The target is a PAAR domain-containing protein from Photorhabdus: MRSVVEGKKIILKGDTTTTGGDVLNGSGLVNQQRSVACKGDPVFCPACKQTGAIAEGSHLFNIQGIPVALEGHIVNCGCSTGACRLKVRP

The starting binder is an antibody Fv: VH: EVQLVQSGAEVKKPGSSVKVSCKASGYTFNLDIYSWVRQAPGQGLEWMGVIYPIFDEANYAQKFQGRVTITADESTSTAYMELSSLRSEDTAVYYCARNPPSRNTKFAYWGQGTLVTVSS VL: NFMLTQPHSVSESPGKTVTISCTRSSGSITSGFVQWYQQRPGSAPTTVIYEYTKRPSGVPDRFSGSIDSSSNSASLTISGLKTEDEADYYCQSGDRSTVTYVFGGGTKLTVL

Modelled complex:
């Protein structure tokens, strides 16, 4: 089952966005055979056709000082702020 | 306040194993990250491995891969380090340490250290 | 993997300033946060700097950290040296892609 931090599911490499994008990479820490994504990790956004970065992270959990990304966190890409948000892929 | 209390000193024979415990006081054991670090007499600090209790995932320094096992027990708020096939050069003080903060804590915390002596 | 290189020893007089370097052998110093630890004889280490420049509560502001990308190094600076600062100092960094940590070899600070 997907781990939960701050009441939100953690984001893994290959998870999606509200604009149909994908989390491209993550840390070396693995959960369910997929890398755990953190603030600053790359996300492709097909809506604006740019590779953006995860803009938010957990206040409670980090990997070597880099906050772990959670469901609903914003992606900075070419879209309006808040339009591109992380989603869990089943 | 988080405190890390380690198990007591041990004397071991070559070829045996040792398991050192590190009990954490605190409410967020599974969100904390614990490293094991050793220091041979007169030597510097040597990182051995880390565990992320929330994922039950441990990562090891290449030197110790295959000989070290790091585990966590959330029910007792305790991390463990087991080192097998002991040799005299494994004589050291073994520390557990909470890695830098995940919850706006002001300090990384170190256990008091556990002396492991390997002698025939 | 990479190594972190520190001078073996440094010394300076009370009231003066000392800087201890920590040079990363491969990859960028900016690829993993640098922490600094103080260890007095017979004691466990304590953190004096984390995440390059941040000071834990209770650590005097005369301890500061910095990085220099051009020399691929981090530094611990201790100003207004006191005799109680005499200790071993270790830098530490990590590799986020493998979730591993590396310590520098340590620096013995003598306050003369």
């Amino acid at each position: 089952m997907r781990s939960v931090v701050e009441g939100k599911k953690i984001i893994l490499k290959g998870d999606t966005t509200t604009t149909g994008g994908d989390v491209l990479n993550g840390s070396g820490l693995v959960n369910q055979q997929r890398s755990v994504a953190c603030k600053g990790d790359p996300v492709f956004c097909p809506a604006c056709k740019q590779t953006g970065a995860i803009a938010e992270g957990s206040h409670l959990f980090n990997i070597q000082g880099i906050p772990v990304a959670l469901e609903g966190h914003i992606v900075n890409c070419g879209c309006s702020t808040g339009a591109c948000r992380l989603k869990v892929r089943p | 306040e988080v405190q890390l209390v380690q198990s007591g000193a041990e004397v071991k024979k070559p070829g045996s194993s040792v398991k050192v415990s590190c009990k954490a006081s605190g409410y967020t054991f599974n969100l904390d990250i614990y490293s094991w670090v050793r220091q041979a007499p007169g030597q510097g600090l040597e990182w051995m491995g880390v565990i992320y209790p929330i994922f039950d995932e441990a990562n090891y320094a290449q030197k110790f891969q295959g000989r070290v096992t790091i585990t966590a027990d959330e029910s007792t708020s305790t991390a463990y380090m087991e080192l097998s096939s002991l040799r005299s050069e494994d004589t050291a003080v073994y520390y557990c340490a909470r890695n830098p903060p995940s919850r706006n804590t002001k300090f990384a915390y170190w256990g008091q250290g556990t002396l492991v002596t390997v002698s025939s | 993997n990479f190594m972190l290189t520190q001078p073996h020893s440094v010394s300076e007089s009370p009231g003066k300033t000392v800087t201890i370097s920590c040079t990363r052998s491969s990859g960028s110093i900016t690829s993993g946060f640098v922490q600094w630890y103080q260890q007095r004889p017979g004691s466990a280490p304590t953190t004096v700097i984390y995440e390059y420049t941040k000071r834990p509560s209770g650590v005097p502001d005369r301890f500061s950290g910095s990085i220099d990308s051009s020399s691929n190094s981090a530094s611990l600076t201790i100003s207004g040296l006191k005799t109680e600062d005499e200790a071993d100092y270790y830098c530490q960094s990590g590799d986020r892609s493998t979730v591993t940590y590396v310590f520098g070899g340590g620096t013995k600070l003598t306050v003369l």

The site is mostly loops, chiefly the target's Ser27 to Asn31 and Phe61 to Ile66. The heavy chain (HC) gathers Leu31, Ile33, Tyr52, Ile54 and Phe55 around target Phe61, while the light chain (LC) meets target Gln64 and forms a salt bridge from its Arg96 to target Asp41. From here on, antibody residues carry HC or LC, unlabelled residues are the target's, and numbering is sequential along each chain. All structures and outcomes come from evaluating computer-predicted interfaces, not from measurement.

The first mutant has arginine in place of HC Ile54, isoleucine in place of LC Thr100 and tryptophan in place of LC Tyr101. HC Ile54 rests on Phe61, and both LC residues contact Gln64. The combination is computed to be strongly unfavorable against the start. No reliable pose emerges, so the contacts cannot say which swap is responsible.

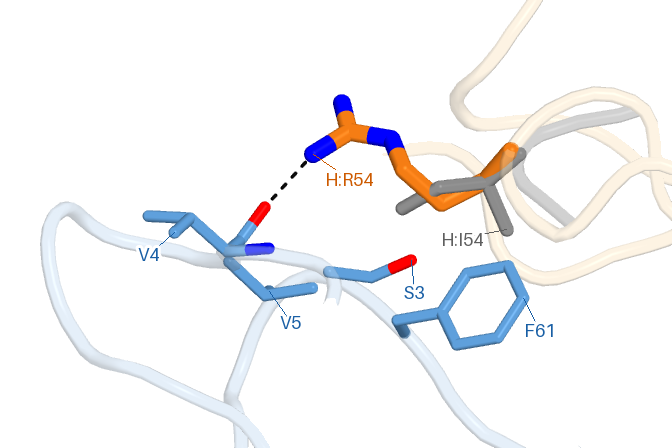
Arginine in place of HC Ile54 near Ser3, Val4, Val5 and Phe61, with the old side chain gray, the new one orange and target residues blue. The close-ups each come from a single predicted structure, whose polar contacts are dashed; the text goes by what most predictions agree on, which may be fewer bonds.

Next come isoleucine in place of HC Tyr52, serine in place of LC Gly94 and histidine in place of LC Thr100. The tyrosine lies against Leu29, Phe61 and Ile63, the glycine grazes Gln64, and the threonine's backbone hydrogen-bonds to Gln64. This set is also computed to be strongly unfavorable. Its placement is too uncertain to interpret, and the start remains the running best.

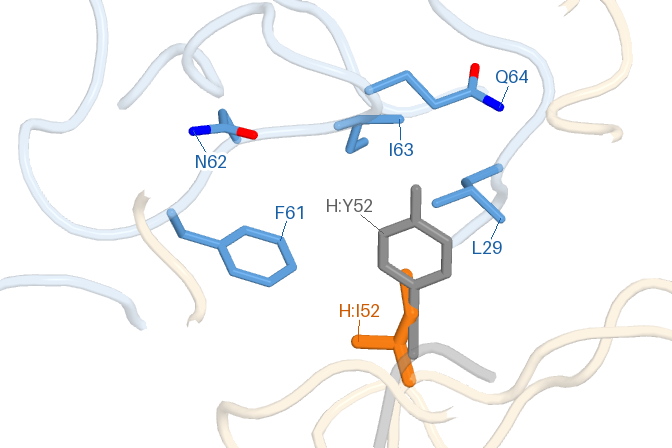
Isoleucine in place of HC Tyr52, with Leu29 and Phe61 through Gln64.

Tyrosine in place of HC Ile33 enlarges a CDR-H1 residue that touches Phe61. The swap is computed to be neutral. The ring keeps that contact and adds packing and hydrogen bonds with Asn62, but LC Arg96 leaves Ile66. That loss, or the cost of stripping water from polar groups, may cancel the gain.

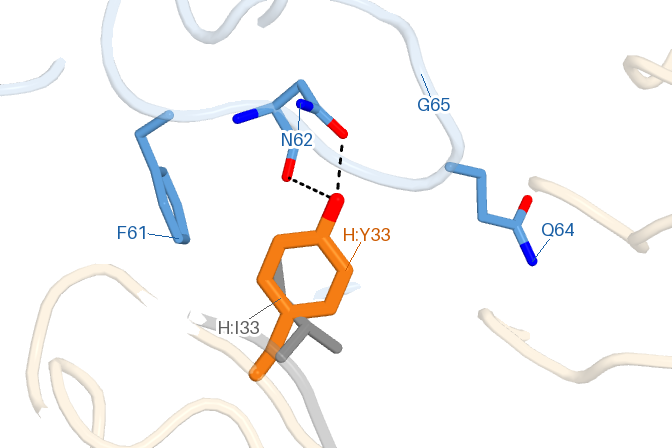
Tyrosine in place of HC Ile33, with Phe61, Asn62, Gln64 and Gly65.

In the same loop, tyrosine goes in place of HC Leu31, another neighbour of Phe61. The computed result is essentially unchanged. The tyrosine lies on Val5 and Leu60 instead, apparently trading one hydrophobic contact for others of similar worth.

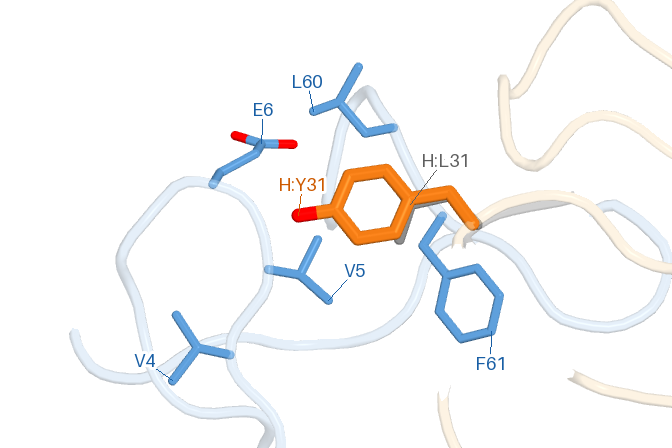
Tyrosine in place of HC Leu31, near Val5, Leu60 and Phe61.

Phenylalanine in place of HC Leu31 offers the same spot beside Phe61 a ring without the hydroxyl. It too is computed to be neutral. It reaches Val5 and Leu60 while retaining Phe61, which suggests that extra packing here adds little.

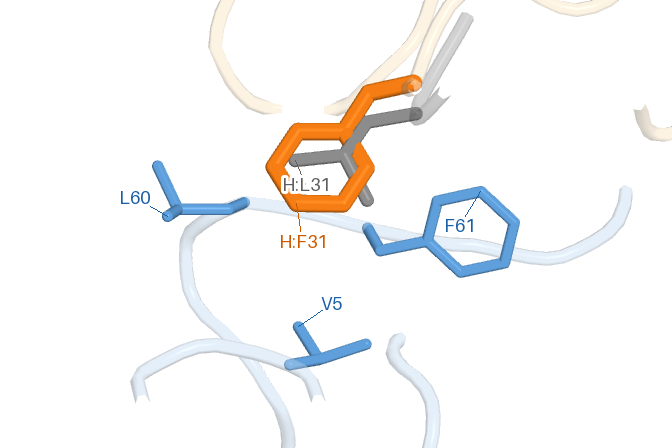
Phenylalanine in place of HC Leu31, with Val5, Leu60 and Phe61.

Another mutant pairs proline in place of HC Leu31, which touches Phe61, with tryptophan in place of LC Tyr101, which touches Gln64. The pair comes out level with the start. Both new residues keep those partners, while HC Asn59 gains a hydrogen bond to the Gly28 backbone and HC Phe55 loses its packing against Asn31. HC position 31 seems to accept quite different shapes.

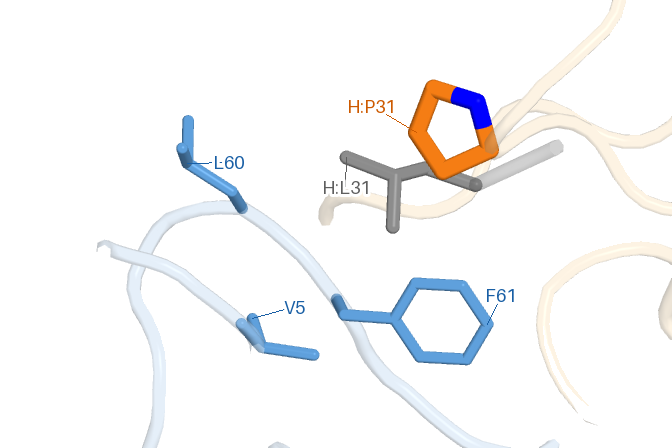
Proline in place of HC Leu31, with Val5, Leu60 and Phe61.

Valine in place of HC Tyr52 shrinks the CDR-H2 side chain that spans Leu29, Phe61 and Ile63. This is computed to be unfavorable. Valine still meets Leu29 and Phe61 but misses Ile63, and HC Phe55 slips off Asn31. The larger ring probably fills the space between the two target loops more completely.

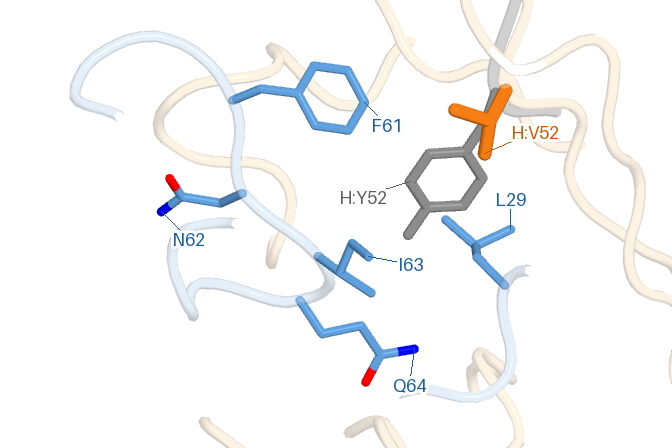
Valine in place of HC Tyr52, with Leu29 and Phe61 through Gln64.

In CDR-H3, aspartate goes in place of HC Asn104, which has no lasting contact with the target. The swap is computed to be favorable, and this mutant becomes the running best. The aspartate lies along Asn62, Ile63 and Gln64 and hydrogen-bonds to the backbone of Gln64 and Gly65. HC Pro101 now meets Phe61 and pairs backbones with Asn62, and HC Ser102 reaches Leu60, although LC Arg96 leaves Ile66. A carboxylate is well suited to accepting bonds from successive backbone NH groups, and this plausibly anchors the loop.

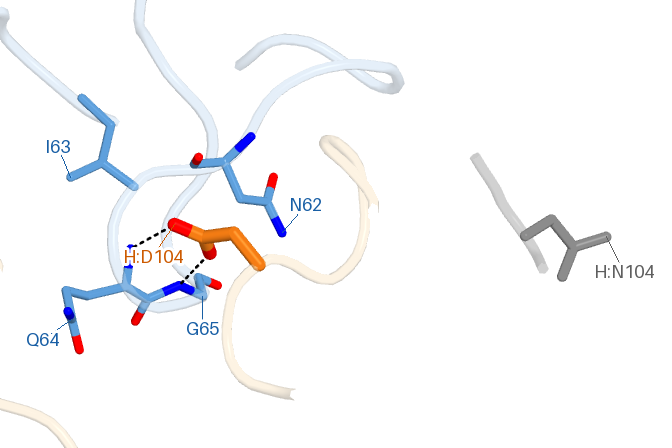
Aspartate in place of HC Asn104 beside Asn62 through Gly65, with the old binder laid onto the new pose.

On that background come histidine in place of HC Tyr52, aspartate in place of HC Pro101 and asparagine in place of LC Asp95. The tyrosine here touches Leu29 and Phe61, the proline holds Phe61 and Asn62, and LC Asp95 only brushes Gln64. Together they are computed to be strongly unfavorable. LC Asn95 gains a backbone hydrogen bond to Gln64, but HC His52 keeps only Leu29, HC Asp101 scarcely reaches Asn62, and HC Ser102 stops packing against Leu60. Uncovering Phe61 at two positions is a likely cause.

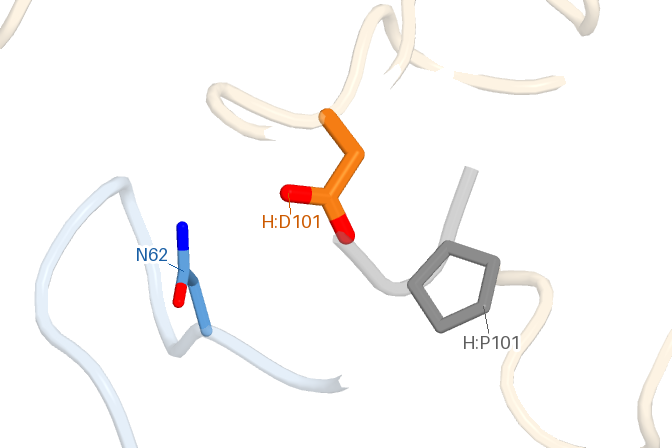
Aspartate in place of HC Pro101 near Asn62, with the old binder laid onto the new pose.

The next mutant carries threonine in place of HC Ser102 and tryptophan in place of LC Tyr101. The serine touches Leu60 and bonds through its backbone to Leu60 and Asn62; the tyrosine sits against Gln64. Computed to be favorable, the pair joins the running best. The new residues pack against Leu60 and Gln64 respectively, while HC Ile54 loses a backbone bond to Ser3 and HC Phe55 loses Val36. These contacts do not explain the gain, and neither swap can be credited alone.

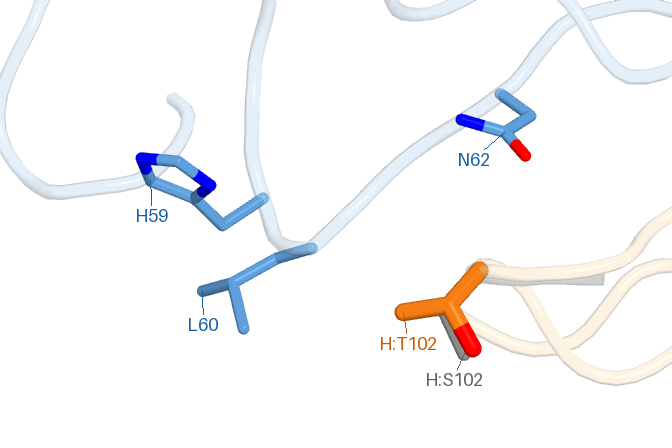
Threonine in place of HC Ser102, with His59, Leu60 and Asn62.

Two light-chain swaps follow: methionine in place of LC Phe33, which covers Gly65, and glutamine in place of LC Arg96, which pairs with Asp41 and contacts Ser27, Gly28, Gln64 and Ile66. The result is computed to be unfavorable. Methionine finds no stable partner, and glutamine retains only Gln64 and Ile66. A neutral amide cannot replace the salt bridge, though losing the ring over Gly65 may matter too.

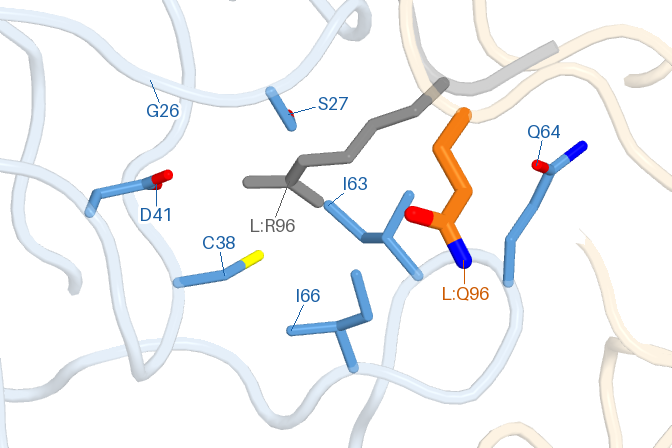
Glutamine in place of LC Arg96, with Ser27, Cys38, Asp41, Gln64 and Ile66.

In CDR-H2, aspartate goes in place of HC Ile54, which touches Phe61, and threonine in place of HC Glu57, which touches Val30 and Asn31. This mutant is computed to be strongly unfavorable. The aspartate merely grazes Ser3, the threonine shifts to Leu29, and HC Leu31 also loses Phe61. A charge is probably a poor substitute for hydrocarbon beside that ring, although the two swaps are not separated.

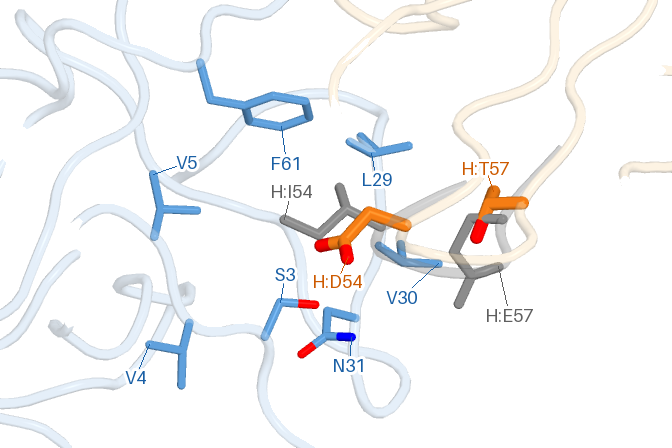
Threonine in place of HC Glu57 and aspartate in place of HC Ile54, with Ser3, Leu29, Val30, Asn31 and Phe61.

Serine in place of HC Glu57 comes with asparagine in place of LC Thr53 and threonine in place of LC Trp101. The glutamate lies on Val30 and Asn31, LC Thr53 has no regular partner, and the tryptophan rests on Gln64. The trio is computed to be favorable and is carried forward. HC Ser57 hydrogen-bonds to the Val30 backbone, LC Asn53 stays out of steady contact, and LC Thr101 hardly reaches Gln64. Elsewhere HC Ile54 regains Ser3, HC Phe55 adds Ile63 and LC Arg96 packs against Gln64, while LC Thr100 loses its bond to that residue. The serine's bond and the repacking could both contribute.

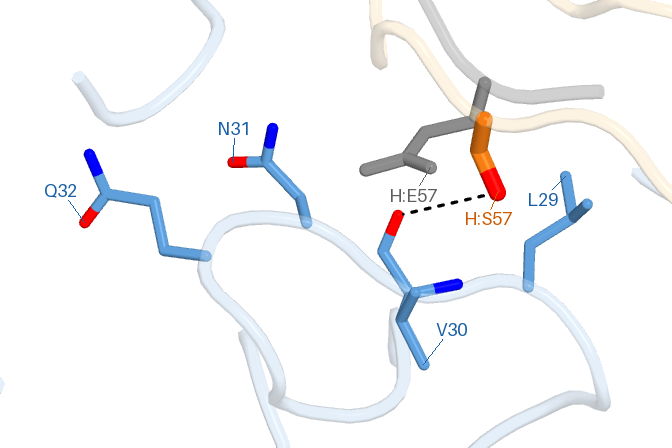
Serine in place of HC Glu57, with Leu29 through Gln32.

Tyrosine in place of HC Pro101 alters the residue that sits on Phe61 and pairs backbones with Asn62. On its own, this swap is computed to be strongly unfavorable. The tyrosine touches Leu60 and Phe61, but the Asn62 bond disappears, as does the bond from HC Phe55 to Asn31. Proline's compact, constrained ring may set a loop shape that added bulk cannot replace.

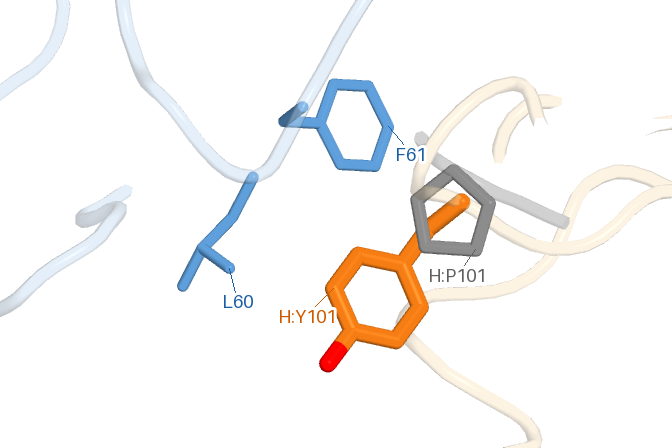
Tyrosine in place of HC Pro101, with Leu60 and Phe61.

Lysine in place of HC Pro101 is then combined with glycine in place of HC Arg103. The proline engages Phe61 and Asn62, whereas the arginine just skims Asn62. The computed effect is strongly unfavorable. Both new residues make only glancing contact, and HC Asp104 no longer packs against Asn62 or Ile63. Removing proline and adding glycine both free the backbone, which may loosen CDR-H3.

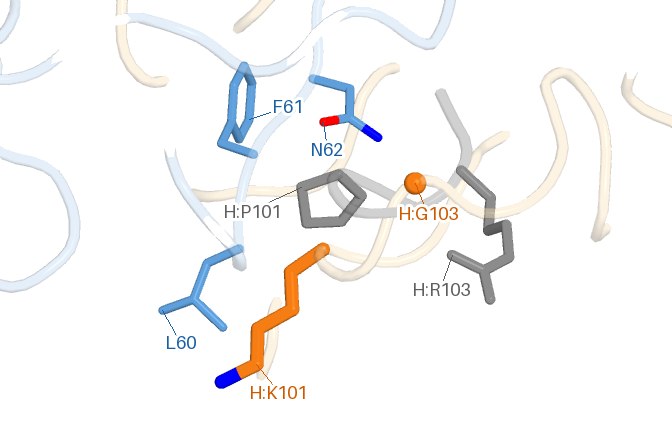
Lysine in place of HC Pro101 and glycine in place of HC Arg103, with Leu60, Phe61 and Asn62.

Glycine in place of HC Pro101 and asparagine in place of HC Asp104 change two residues that together cover Phe61 through Gly65. This pair is computed to be strongly unfavorable. Glycine keeps the backbone bond with Asn62 but loses Phe61, the asparagine has no persistent contact, and HC Thr102 and HC Thr105 lose their holds on Asn62 and Gln64. That one backbone bond seems insufficient without the ring and carboxylate around it.

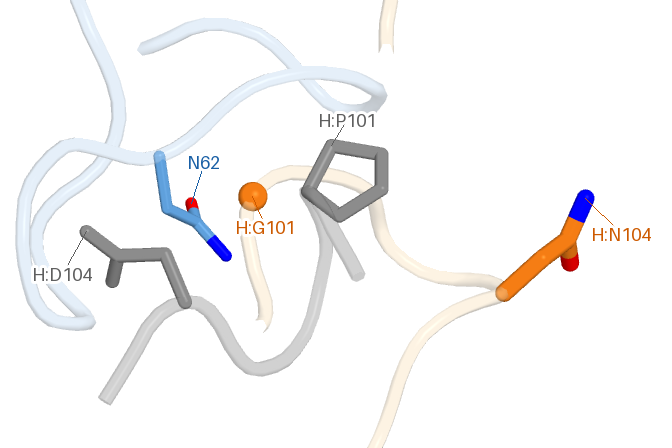
Asparagine in place of HC Asp104 and glycine in place of HC Pro101 near Asn62, with the old binder laid onto the new pose.

The best design overall differs from the start by HC Ser57, HC Thr102, HC Asp104, LC Asn53 and LC Thr101. It is computed to be far more favorable than the start, with a confidently predicted interface: VH: EVQLVQSGAEVKKPGSSVKVSCKASGYTFNLDIYSWVRQAPGQGLEWMGVIYPIFDSANYAQKFQGRVTITADESTSTAYMELSSLRSEDTAVYYCARNPPTRDTKFAYWGQGTLVTVSS VL: NFMLTQPHSVSESPGKTVTISCTRSSGSITSGFVQWYQQRPGSAPTTVIYEYNKRPSGVPDRFSGSIDSSSNSASLTISGLKTEDEADYYCQSGDRSTVTTVFGGGTKLTVL

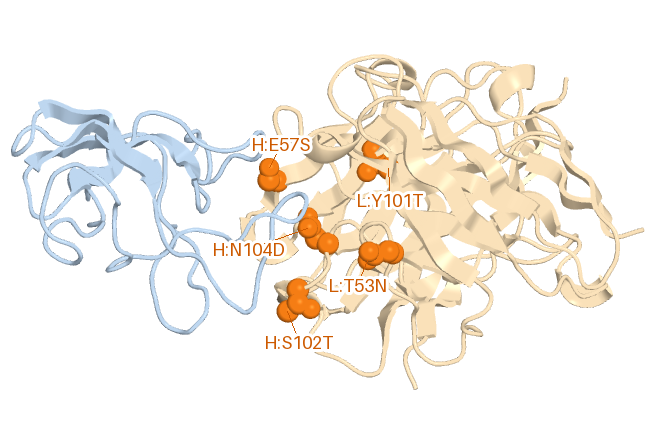
The whole final complex, with the target pale blue, the binder pale orange and side chains that differ from the start as orange spheres.

The predictions favor a binder that surrounds Phe61 and Leu29 with hydrophobic side chains, here the rings of HC Tyr52 and HC Phe55 together with HC Ile33, HC Ile54, HC Pro101 and LC Val99. They also favor a CDR-H3 that follows the target from Leu60 to Gly65, with proline at HC 101 and an aspartate at HC 104 to accept backbone hydrogen bonds. That aspartate is the only gain isolated by a single swap. Around this core, the preferred design keeps LC Arg96 opposite Asp41, LC Phe33 over Gly65, and the small polar HC Ser57 and HC Asn59 bonded to the backbone of Val30 and Gly28.

HC 31 and LC 101 appear tolerant of varied side chains, and added aromatic bulk at HC 31 or HC 33 brings no predicted benefit. The predictions argue against replacing HC Pro101 or shrinking HC Tyr52 and, on the less direct evidence of combined swaps, against putting a charge at HC 54 or giving up the salt bridge to Asp41.